# Swapping side chains on a minibinder for an oligopeptide-binding protein

The surface this binder covers is made mostly of loops, where exposed aromatic rings and prolines lie among charged side chains. It belongs to the oligopeptide-binding protein of an Actinomycetes oligopeptide ABC transporter, and the sequence shown may be a single domain. The binder has 80 residues in three helices. All structures and binding outcomes here are computed, and none has been checked by experiment.

Target sequence: MTTDDLGHPVDLAAPPRRVVGLVPSLTEALALSCPERVVGATRFCVLPPDLDERAGHPVVRVGGPKDPDLGAILALAPELVVASKEENRREDVEALRAAGAPVWVTDAATVDGALVSMGRLFGRALGLGSPPDWLRRARRAWAGADGPVVSSVVVCIWRDPWMVIGPRTYAADLLRRTGLPLAELPVAGWDRQRYPVVDPGTIRRSDAGLIVLLDAPYPFAPDDGPECFPGRDVRILPERPVVWYGPGMVDARDRIRALLGPRPA

Starting binder: EEEEEEEEEEEREEIREELEKTIRDLEKAYNGLKAKGSKATEKEKKKMEKLEKAIYMLRFLLQANLDDDDDEAWSNADLE

Folding the sequences together gives this model.
């Protein structure tokens, strides 16, 4: 009996040939591994930009991630729906299952966990005879020793209210292994939170060597965000290499290091 | 113990209210652009998409930050 990352049985008679991706990172992974199987995706699944061409057919858009169009999903007669615990609502997953659609939920909180999760998704759920090329490359990229600590970091993902990446996230583990461990903040329940709300004064006074502003979900930019942290080393990074697990893992560490450049100090 | 739990609940409620206000402000901006329909420029259409994604992600972050029982609910649903 094959189970998804949450231990739910997913009993498939044959490798699924009609798959719906509910989140952007998983849809990207599907499109770069078995694109011909992708029959549906949510509206924000914009990567790769040539998804329909790779699939060899139109990929039907099945609503937004907040409110997926369950009727449209079921009308596609999917043999598997691929979801994320973090990004999809439990109620939508349960409704799909109640209607007879098999749903595989991913859940990864570390780089190694994400590599295992992707191996299970493509090997066990999708029945691929060998791992996708990007997965083999990602395993090699992350097999070596972590680099030395470069700087502690605070990573902001929203402002007003200010929200940061907390320690119980995939992003925190990826950053730590990239030499950018999170600075601990004096926030109640820090160790238990994924995306704590934090007073910006606390961020300004932190011992972190870097303040990182991700360009999503809040669109931080050189003229929007850095002005809140005068005198601090503030960097803007794209979200994908930091928070997406999937094909982007291959070069995530190198991309982050390149974007930070030679350290000024 | 009861006083600490009460203070934590008040803090959670303040955070919830602030985040919900932010969501409402984003929804107002989104709806203003949506009202233009086919008259929206390409730049405005891209802004609508960013707002929709931000509203989705912020509602998700609100749920993930304030719902410590969600992991348990998923686990119980998976017992078969």
């Amino acid at each position: 009996m094959t189970t998804d990352d949450l231990g739910h049985p997913v009993d498939l008679a044959a490798p699924p040939r009609r798959v719906v991706g509910l989140v952007p990172s998983l849809t990207e992974a599907l499109a770069l591994s078995c694109p011909e199987r992708v029959v549906g995706a949510t509206r924000f699944c914009v990567l790769p930009p040539d998804l329909d061409e790779r699939a060899g057919h139109p990929v039907v858009r099945v609503g937004g991630p907040k409110d997926p169009d369950l009727g449209a999903i079921l009308a596609l007669a999917p043999e598997l729906v691929v979801a994320s615990k973090e990004e999809n609502r439990r109620e939508d997953v349960e409704a799909l299952r109640a209607a007879g659609a098999p749903v595989w939920v991913t859940d990864a909180a570390t780089v190694d966990g994400a590599l295992v999760s992707m191996g299970r998704l493509f090997g066990r759920a999708l029945g691929l005879g060998s791992p996708p090329d990007w997965l083999r490359r990602a395993r090699r990229a992350w097999a070596g020793a972590d680099g030395p600590v470069v700087s502690s970091v605070v990573v902001c993902i929203w402002r007003d209210p200010w929200m940061v990446i907390g320690p119980r996230t995939y992003a925190a583990d990826l950053l730590r292994r990239t030499g950018l461990p999170l600075a601990e903040l004096p926030v109640a329940g820090w160790d238990r939170q994924r995306y704590p709300v934090v007073d910006p004064g606390t961020i300004r006074r932190s011992d972190a060597g870097l303040i990182v502003l991700l360009d999503a979900p809040y669109p931080f930019a050189p003229d929007d965000g850095p002005e809140c942290f005068p005198g601090r080393d503030v960097r803007i990074l794209p979200e994908r290499p930091v928070v997406w697990y999937g094909p982007g893992m291959v070069d995530a560490r190198d991309r982050i290091r390149a974007l930070l450049g030679p350290r000024p100090a | 113990e009861e006083e600490e739990e009460e203070e934590e609940e008040e803090e959670r409620e303040e955070i919830r209210e602030e985040l919900e206000k932010t969501i409402r402000d984003l929804e107002k901006a989104y709806n203003g652009l949506k009202a233009k329909g086919s008259k929206a420029t390409e730049k405005e259409k891209k802004k609508m998409e960013k707002l929709e994604k931000a509203i989705y992600m912020l509602r998700f972050l609100l749920q993930a930050n304030l719902d410590d029982d969600d992991d348990e609910a998923w686990s119980n649903a998976d017992l078969e």

Each design is compared with the parent sequence, meaning the best so far. Swaps always refer to binder residues.

## Design 1: L58->F/D78->E

As a variant of the parent sequence, L58->F/D78->E is a weaker predicted binder. In the parent, helix 2's L58 rests against target W158, and helix 3's D78 against target L6 and H8. Both replacements are larger and may crowd those sites, but the variant cannot be docked reliably, so its contacts are unknown.

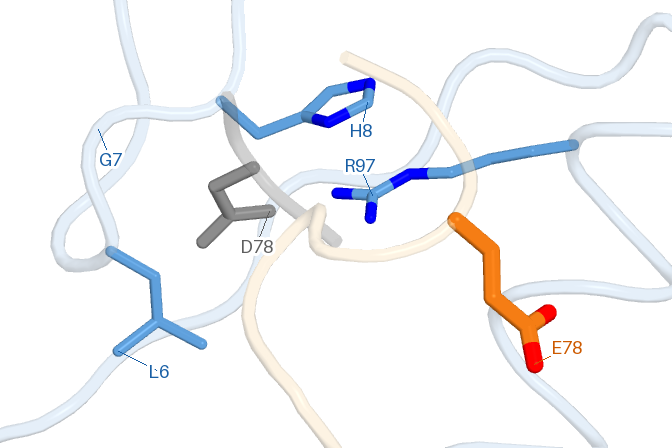
D78->E near target L6, H8 and R97, with the variant overlaid on the parent's pose, the old side chain gray, the new one orange and target residues blue. Each close-up shows one of several predicted models, with close polar atoms joined by dashes; only those that persist from model to model count as bonds in the text.

## Design 2: E27->S/E52->G/A77->N

From what the model says, E27->S/E52->G/A77->N likely diminishes binding. The swaps remove salt bridges from E27 to target K66 and from E52 to target R43, plus E52's packing on target F44. A77 only grazes target E94. No dependable pose emerges, though losing acids beside basic target residues is a plausible cost.

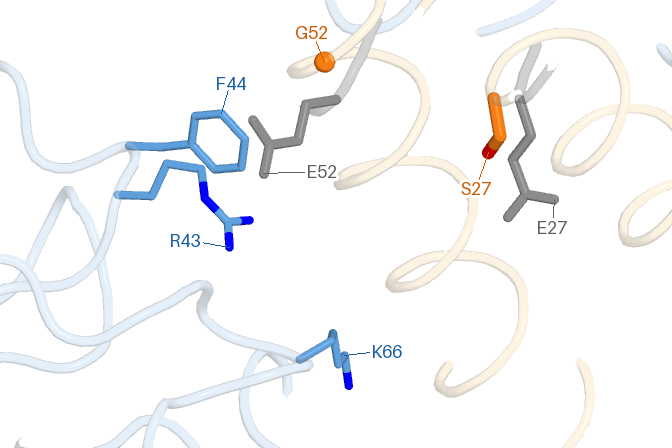
E52->G and E27->S with target R43, F44 and K66.

## Design 3: L58->F/N65->G

For binding to the target, L58->F/N65->G is predicted to be detrimental, and the placement is again uncertain. N65 lightly brushes the target stretch around Y195, and glycine may loosen helix 2 there. L58->F has now appeared in two weaker designs, which casts suspicion on a bulky ring beside target W158 without isolating it.

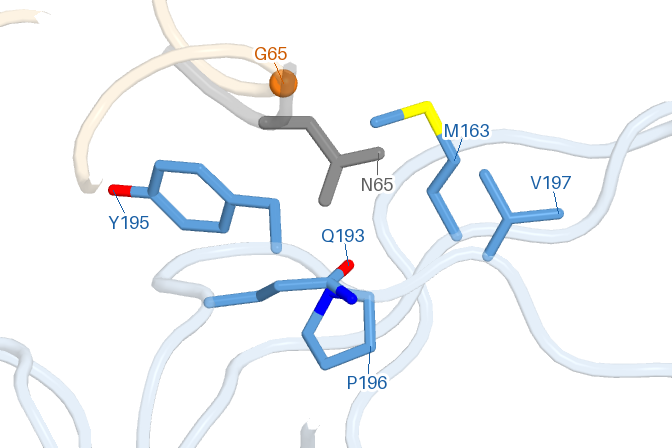
N65->G beside target Q193, Y195, P196 and V197.

## Design 4: E8->I/L61->Y

Relative to the parent sequence, E8->I/L61->Y is a stronger predicted binder. E8 has no lasting contact, whereas I8 lies against target A188. Y61 keeps leucine's contacts with target I157, M163 and Y195 and also reaches P217, suggesting that the ring fills this hydrophobic patch better. Binder N65 gains a hydrogen bond to the target's Y195 backbone. Both swaps carry forward, and either could be responsible.

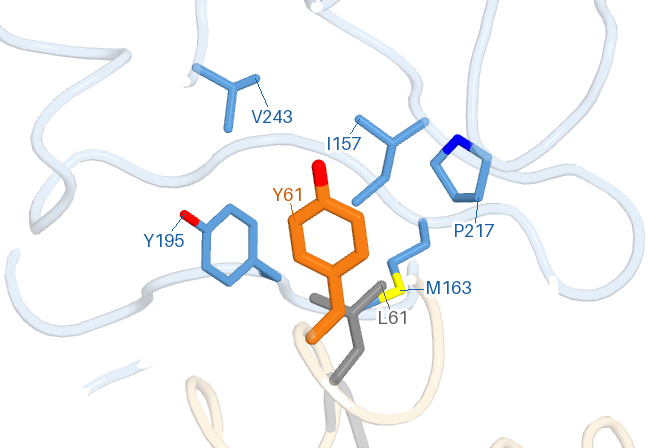
L61->Y among target I157, M163, Y195 and P217.

## Design 5: E4->I/E5->D

According to the model, E4->I/E5->D likely has no effect on binding. Position 4 trades a glancing contact with target G189 for one with R192. D5 forms a salt bridge to R192 that E5 lacks, but an ion pair at the tip of helix 1 may be too exposed to matter. The parent stays.

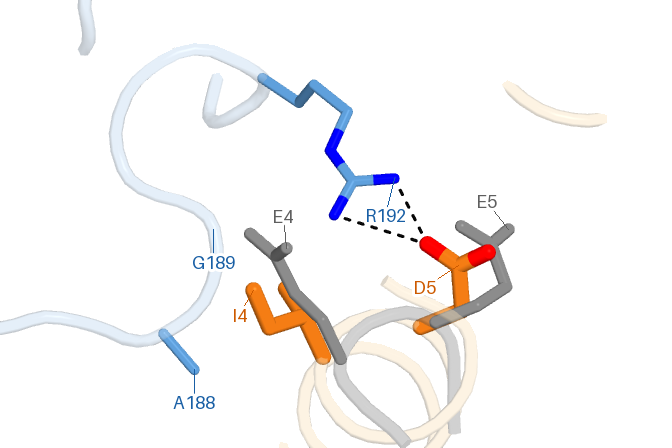
E4->I/E5->D near target A188, G189 and R192.

## Design 6: A64->Y/D78->L

For target binding, A64->Y/D78->L is expected to be detrimental. Y64 adds target R194 to alanine's contact with Y195. L78 sits against target G7 and H8 but loses aspartate's hydrogen bond to H8 and salt bridge to R97. The binder shifts, gaining helix 2 contacts with target M163 while helix 1 loses contacts with target A188, V197 and W158. The bulky tyrosine may be levering it out of place.

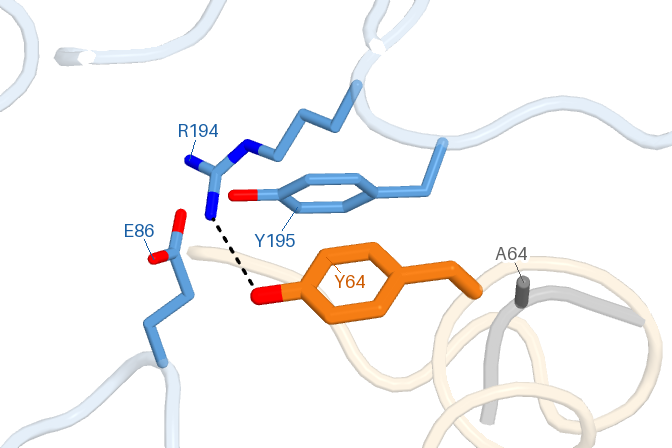
A64->Y beside target E86, R194 and Y195, with the old binder overlaid on the new pose.

## Design 7: E7->F/K53->L

As a variant of the parent sequence, E7->F/K53->L is predicted to bind about equally well. Position 7 makes no sustained contact as either residue. K53 skims target F44, A216 and E239, and L53 skims only F44, so little is exchanged. Binder I8 also slips off target A188 without evident cost. Neither swap is kept.

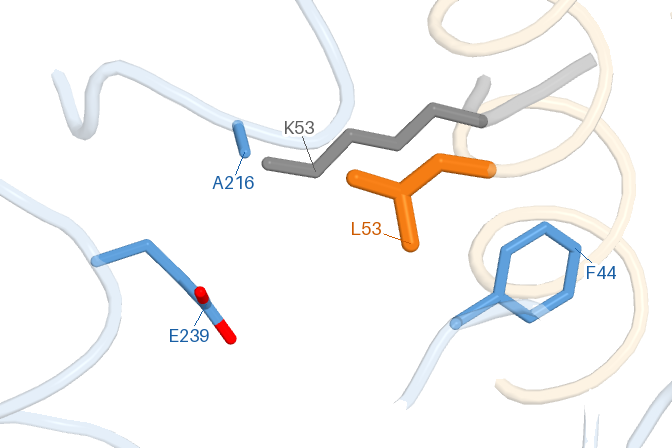
K53->L with target F44, A216 and E239.

## Design 8: E18->A/Y61->N/N65->P

From what the model says, E18->A/Y61->N/N65->P likely diminishes binding greatly. No trustworthy pose remains, but each swap carries a risk. Alanine shortens the side chain resting on target P161. Asparagine puts a small polar group into the hydrophobic patch around target I157 and M163. Proline cannot make N65's hydrogen bond to target Y195 and may distort helix 2.

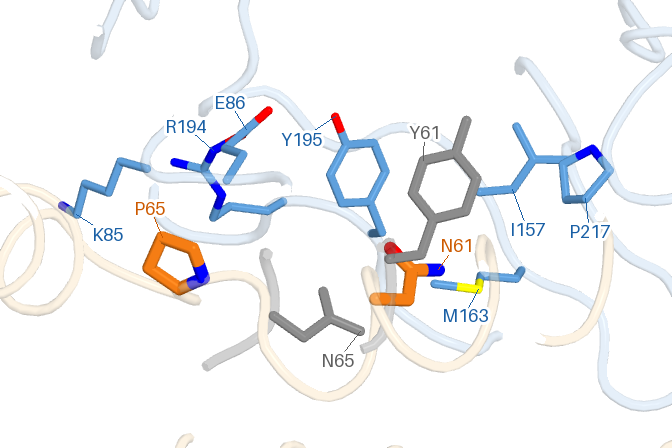
Y61->N and N65->P near target I157, M163, Y195 and P217, with the variant overlaid on the parent's pose.

## Design 9: K53->Y/S75->F

For binding to the target, K53->Y/S75->F is predicted to be highly beneficial. Where lysine only skims, Y53 settles against target F44, A216 and E239 and hydrogen-bonds to E239 and W244. Position 75 has no persistent contact before or after, so tyrosine is the likelier cause, although it is not tested alone. Leucine's neutral result at 53 suggests that this site wants a broad ring with a polar tip, beyond simple hydrophobicity. Both swaps join the parent.

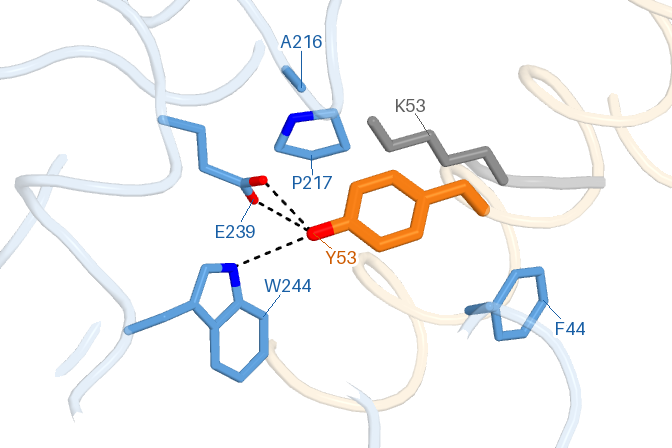
K53->Y among target F44, A216, P217, E239 and W244.

## Design 10: E52->D/F60->V/N65->Q

Compared with the parent sequence, E52->D/F60->V/N65->Q is a stronger predicted binder. D52 retains the salt bridge to target R43 and the contact with F44. V60 keeps phenylalanine's contacts with target E86 and E87 and adds K66. Q65 preserves the hydrogen bond to the target's Y195 backbone, though not the packing. Perhaps the smaller valine lets helix 2 seat better, but salt bridges from binder D68 and D70 are lost, and the contacts do not clearly explain the gain. All three swaps carry forward.

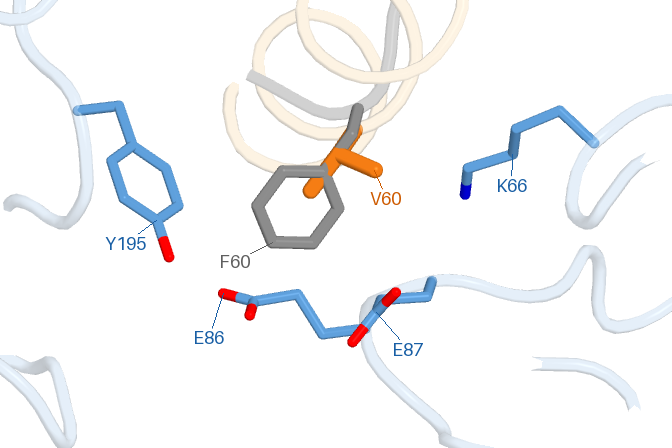
F60->V with target K66, E86, E87 and Y195.

## Design 11: R59->G/Q63->D/D78->E

In the model, R59->G/Q63->D/D78->E likely leaves binding unchanged. G59 gives up most of arginine's contact with target K66, while D63 turns a faint contact with that lysine into a salt bridge, so the effects may cancel. E78 holds target H8 as aspartate does, which points further toward L58->F as the trouble in design 1. The parent is retained.

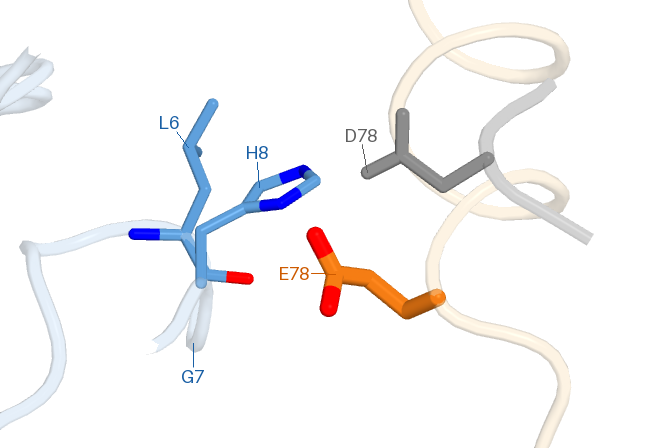
D78->E beside target L6, G7 and H8, with the old binder overlaid on the new pose.

## Design 12: K50->R/L62->A

For target binding, K50->R/L62->A is predicted to be neutral. Neither helix 2 position engages the target consistently, before or after. New polar contacts elsewhere, including binder E5 with target R192 and binder Q63 with target K66, bring no net gain. These swaps are dropped.

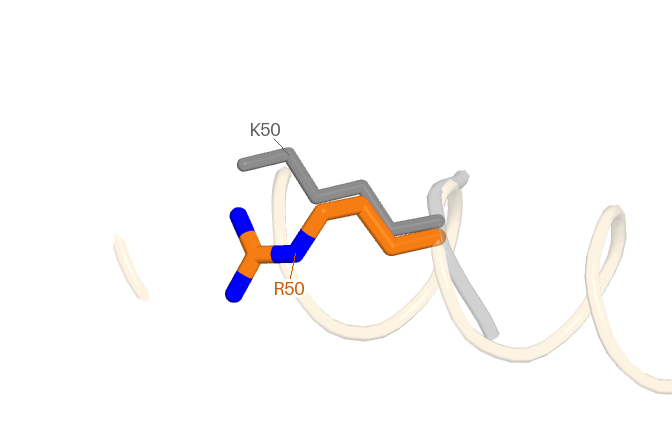
K50->R, with no target residue close enough to draw.

## Design 13: A54->V/L58->Q

As a variant of the parent sequence, A54->V/L58->Q is expected to bind more weakly. Both positions still touch target W158, and V54 also reaches P217, but binder Y53 loses its packing against target E239. Branched valine may crowd the site, or polar glutamine may suit the tryptophan face less well than leucine.

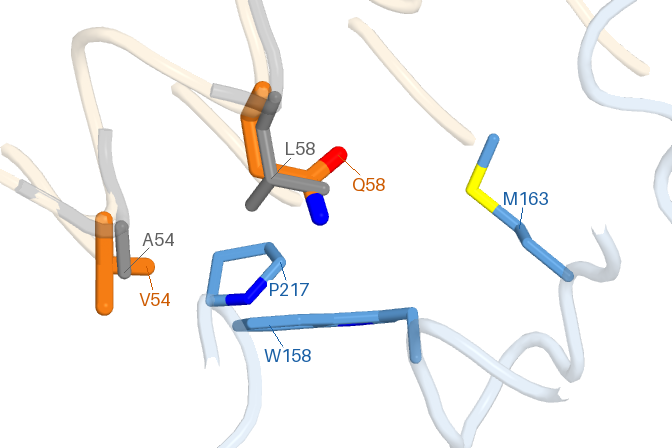
A54->V/L58->Q against target W158, M163 and P217.

## Design 14: M57->K/A73->S

From what the model says, M57->K/A73->S likely makes no difference to binding. K57 keeps methionine's contact with target P217 and adds a salt bridge to E239. S73 loosens alanine's contact with target R90, and binder D78 loses its hydrogen bond to target H8. Gains and losses may balance, and the parent stands.

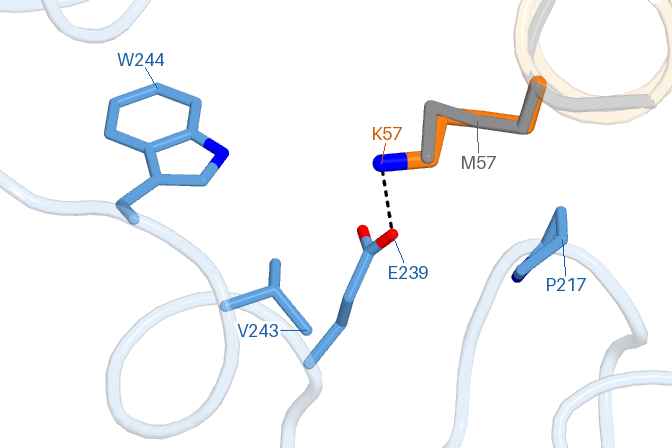
M57->K near target P217, E239 and W244.

## Design 15: M57->K/E72->N

For binding to the target, M57->K/E72->N is computed to be neutral. K57 again touches target P217 and pairs with E239, and binder D78 again loses its hydrogen bond. Position 72 has no regular contact either way, so lysine itself seems to offer no net advantage, perhaps because sheltering its charge from water offsets the salt bridge.

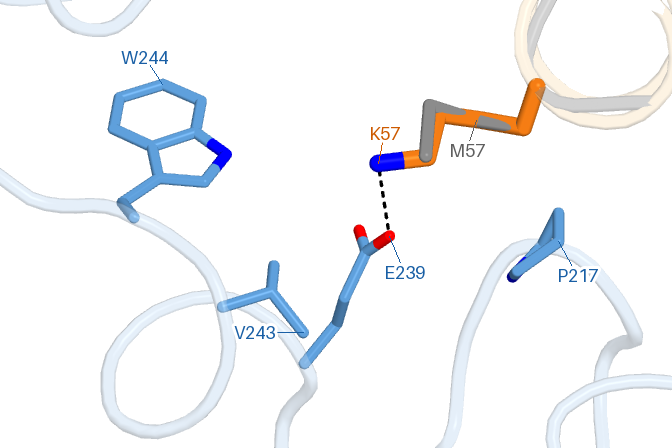
M57->K with target P217, E239, V243 and W244.

## The resulting binder

Design 10 is the best overall, carrying E8->I/E52->D/K53->Y/F60->V/L61->Y/N65->Q/S75->F. It is predicted to bind far better than the starting design, with a confidently modelled interface.

Final binder: EEEEEEEIEEEREEIREELEKTIRDLEKAYNGLKAKGSKATEKEKKKMEKLDYAIYMLRVYLQAQLDDDDDEAWFNADLE

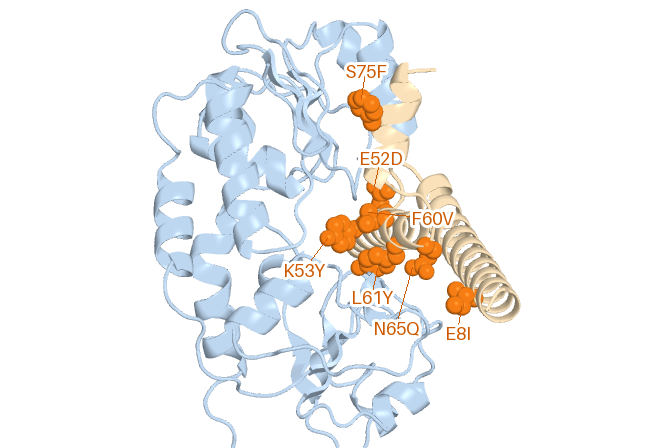
The final complex, with the target pale blue, the binder pale orange and side chains that differ from the start as orange spheres.

## What this target wants

The predictions favor an interface carried by helix 2. Tyrosine suits binder position 53, between target F44 and E239, and position 61, against target I157, M163, Y195 and P217. Around target W158, they favor keeping the binder's small A54 and aliphatic L58. They also favor an acid at 52 for target R43, compact valine at 60, and an amide at 65 for the target's Y195 backbone. Most of these preferences come from combined swaps.

On helix 3, either acid at 78 suits target H8. Binder W74, lying among target L6, K85, R90, V93 and V105, and binder Y56, against target P65 and E87, look important but are never varied.

The predictions argue against phenylalanine or glutamine at 58, a large ring at 64, a small polar residue at 61, glycine at 52, and glycine or proline at 65. Extra salt bridges from positions 5, 57 and 63 bring no net predicted gain, so filling the target's hydrophobic patches while preserving nearby hydrogen bonds looks more promising.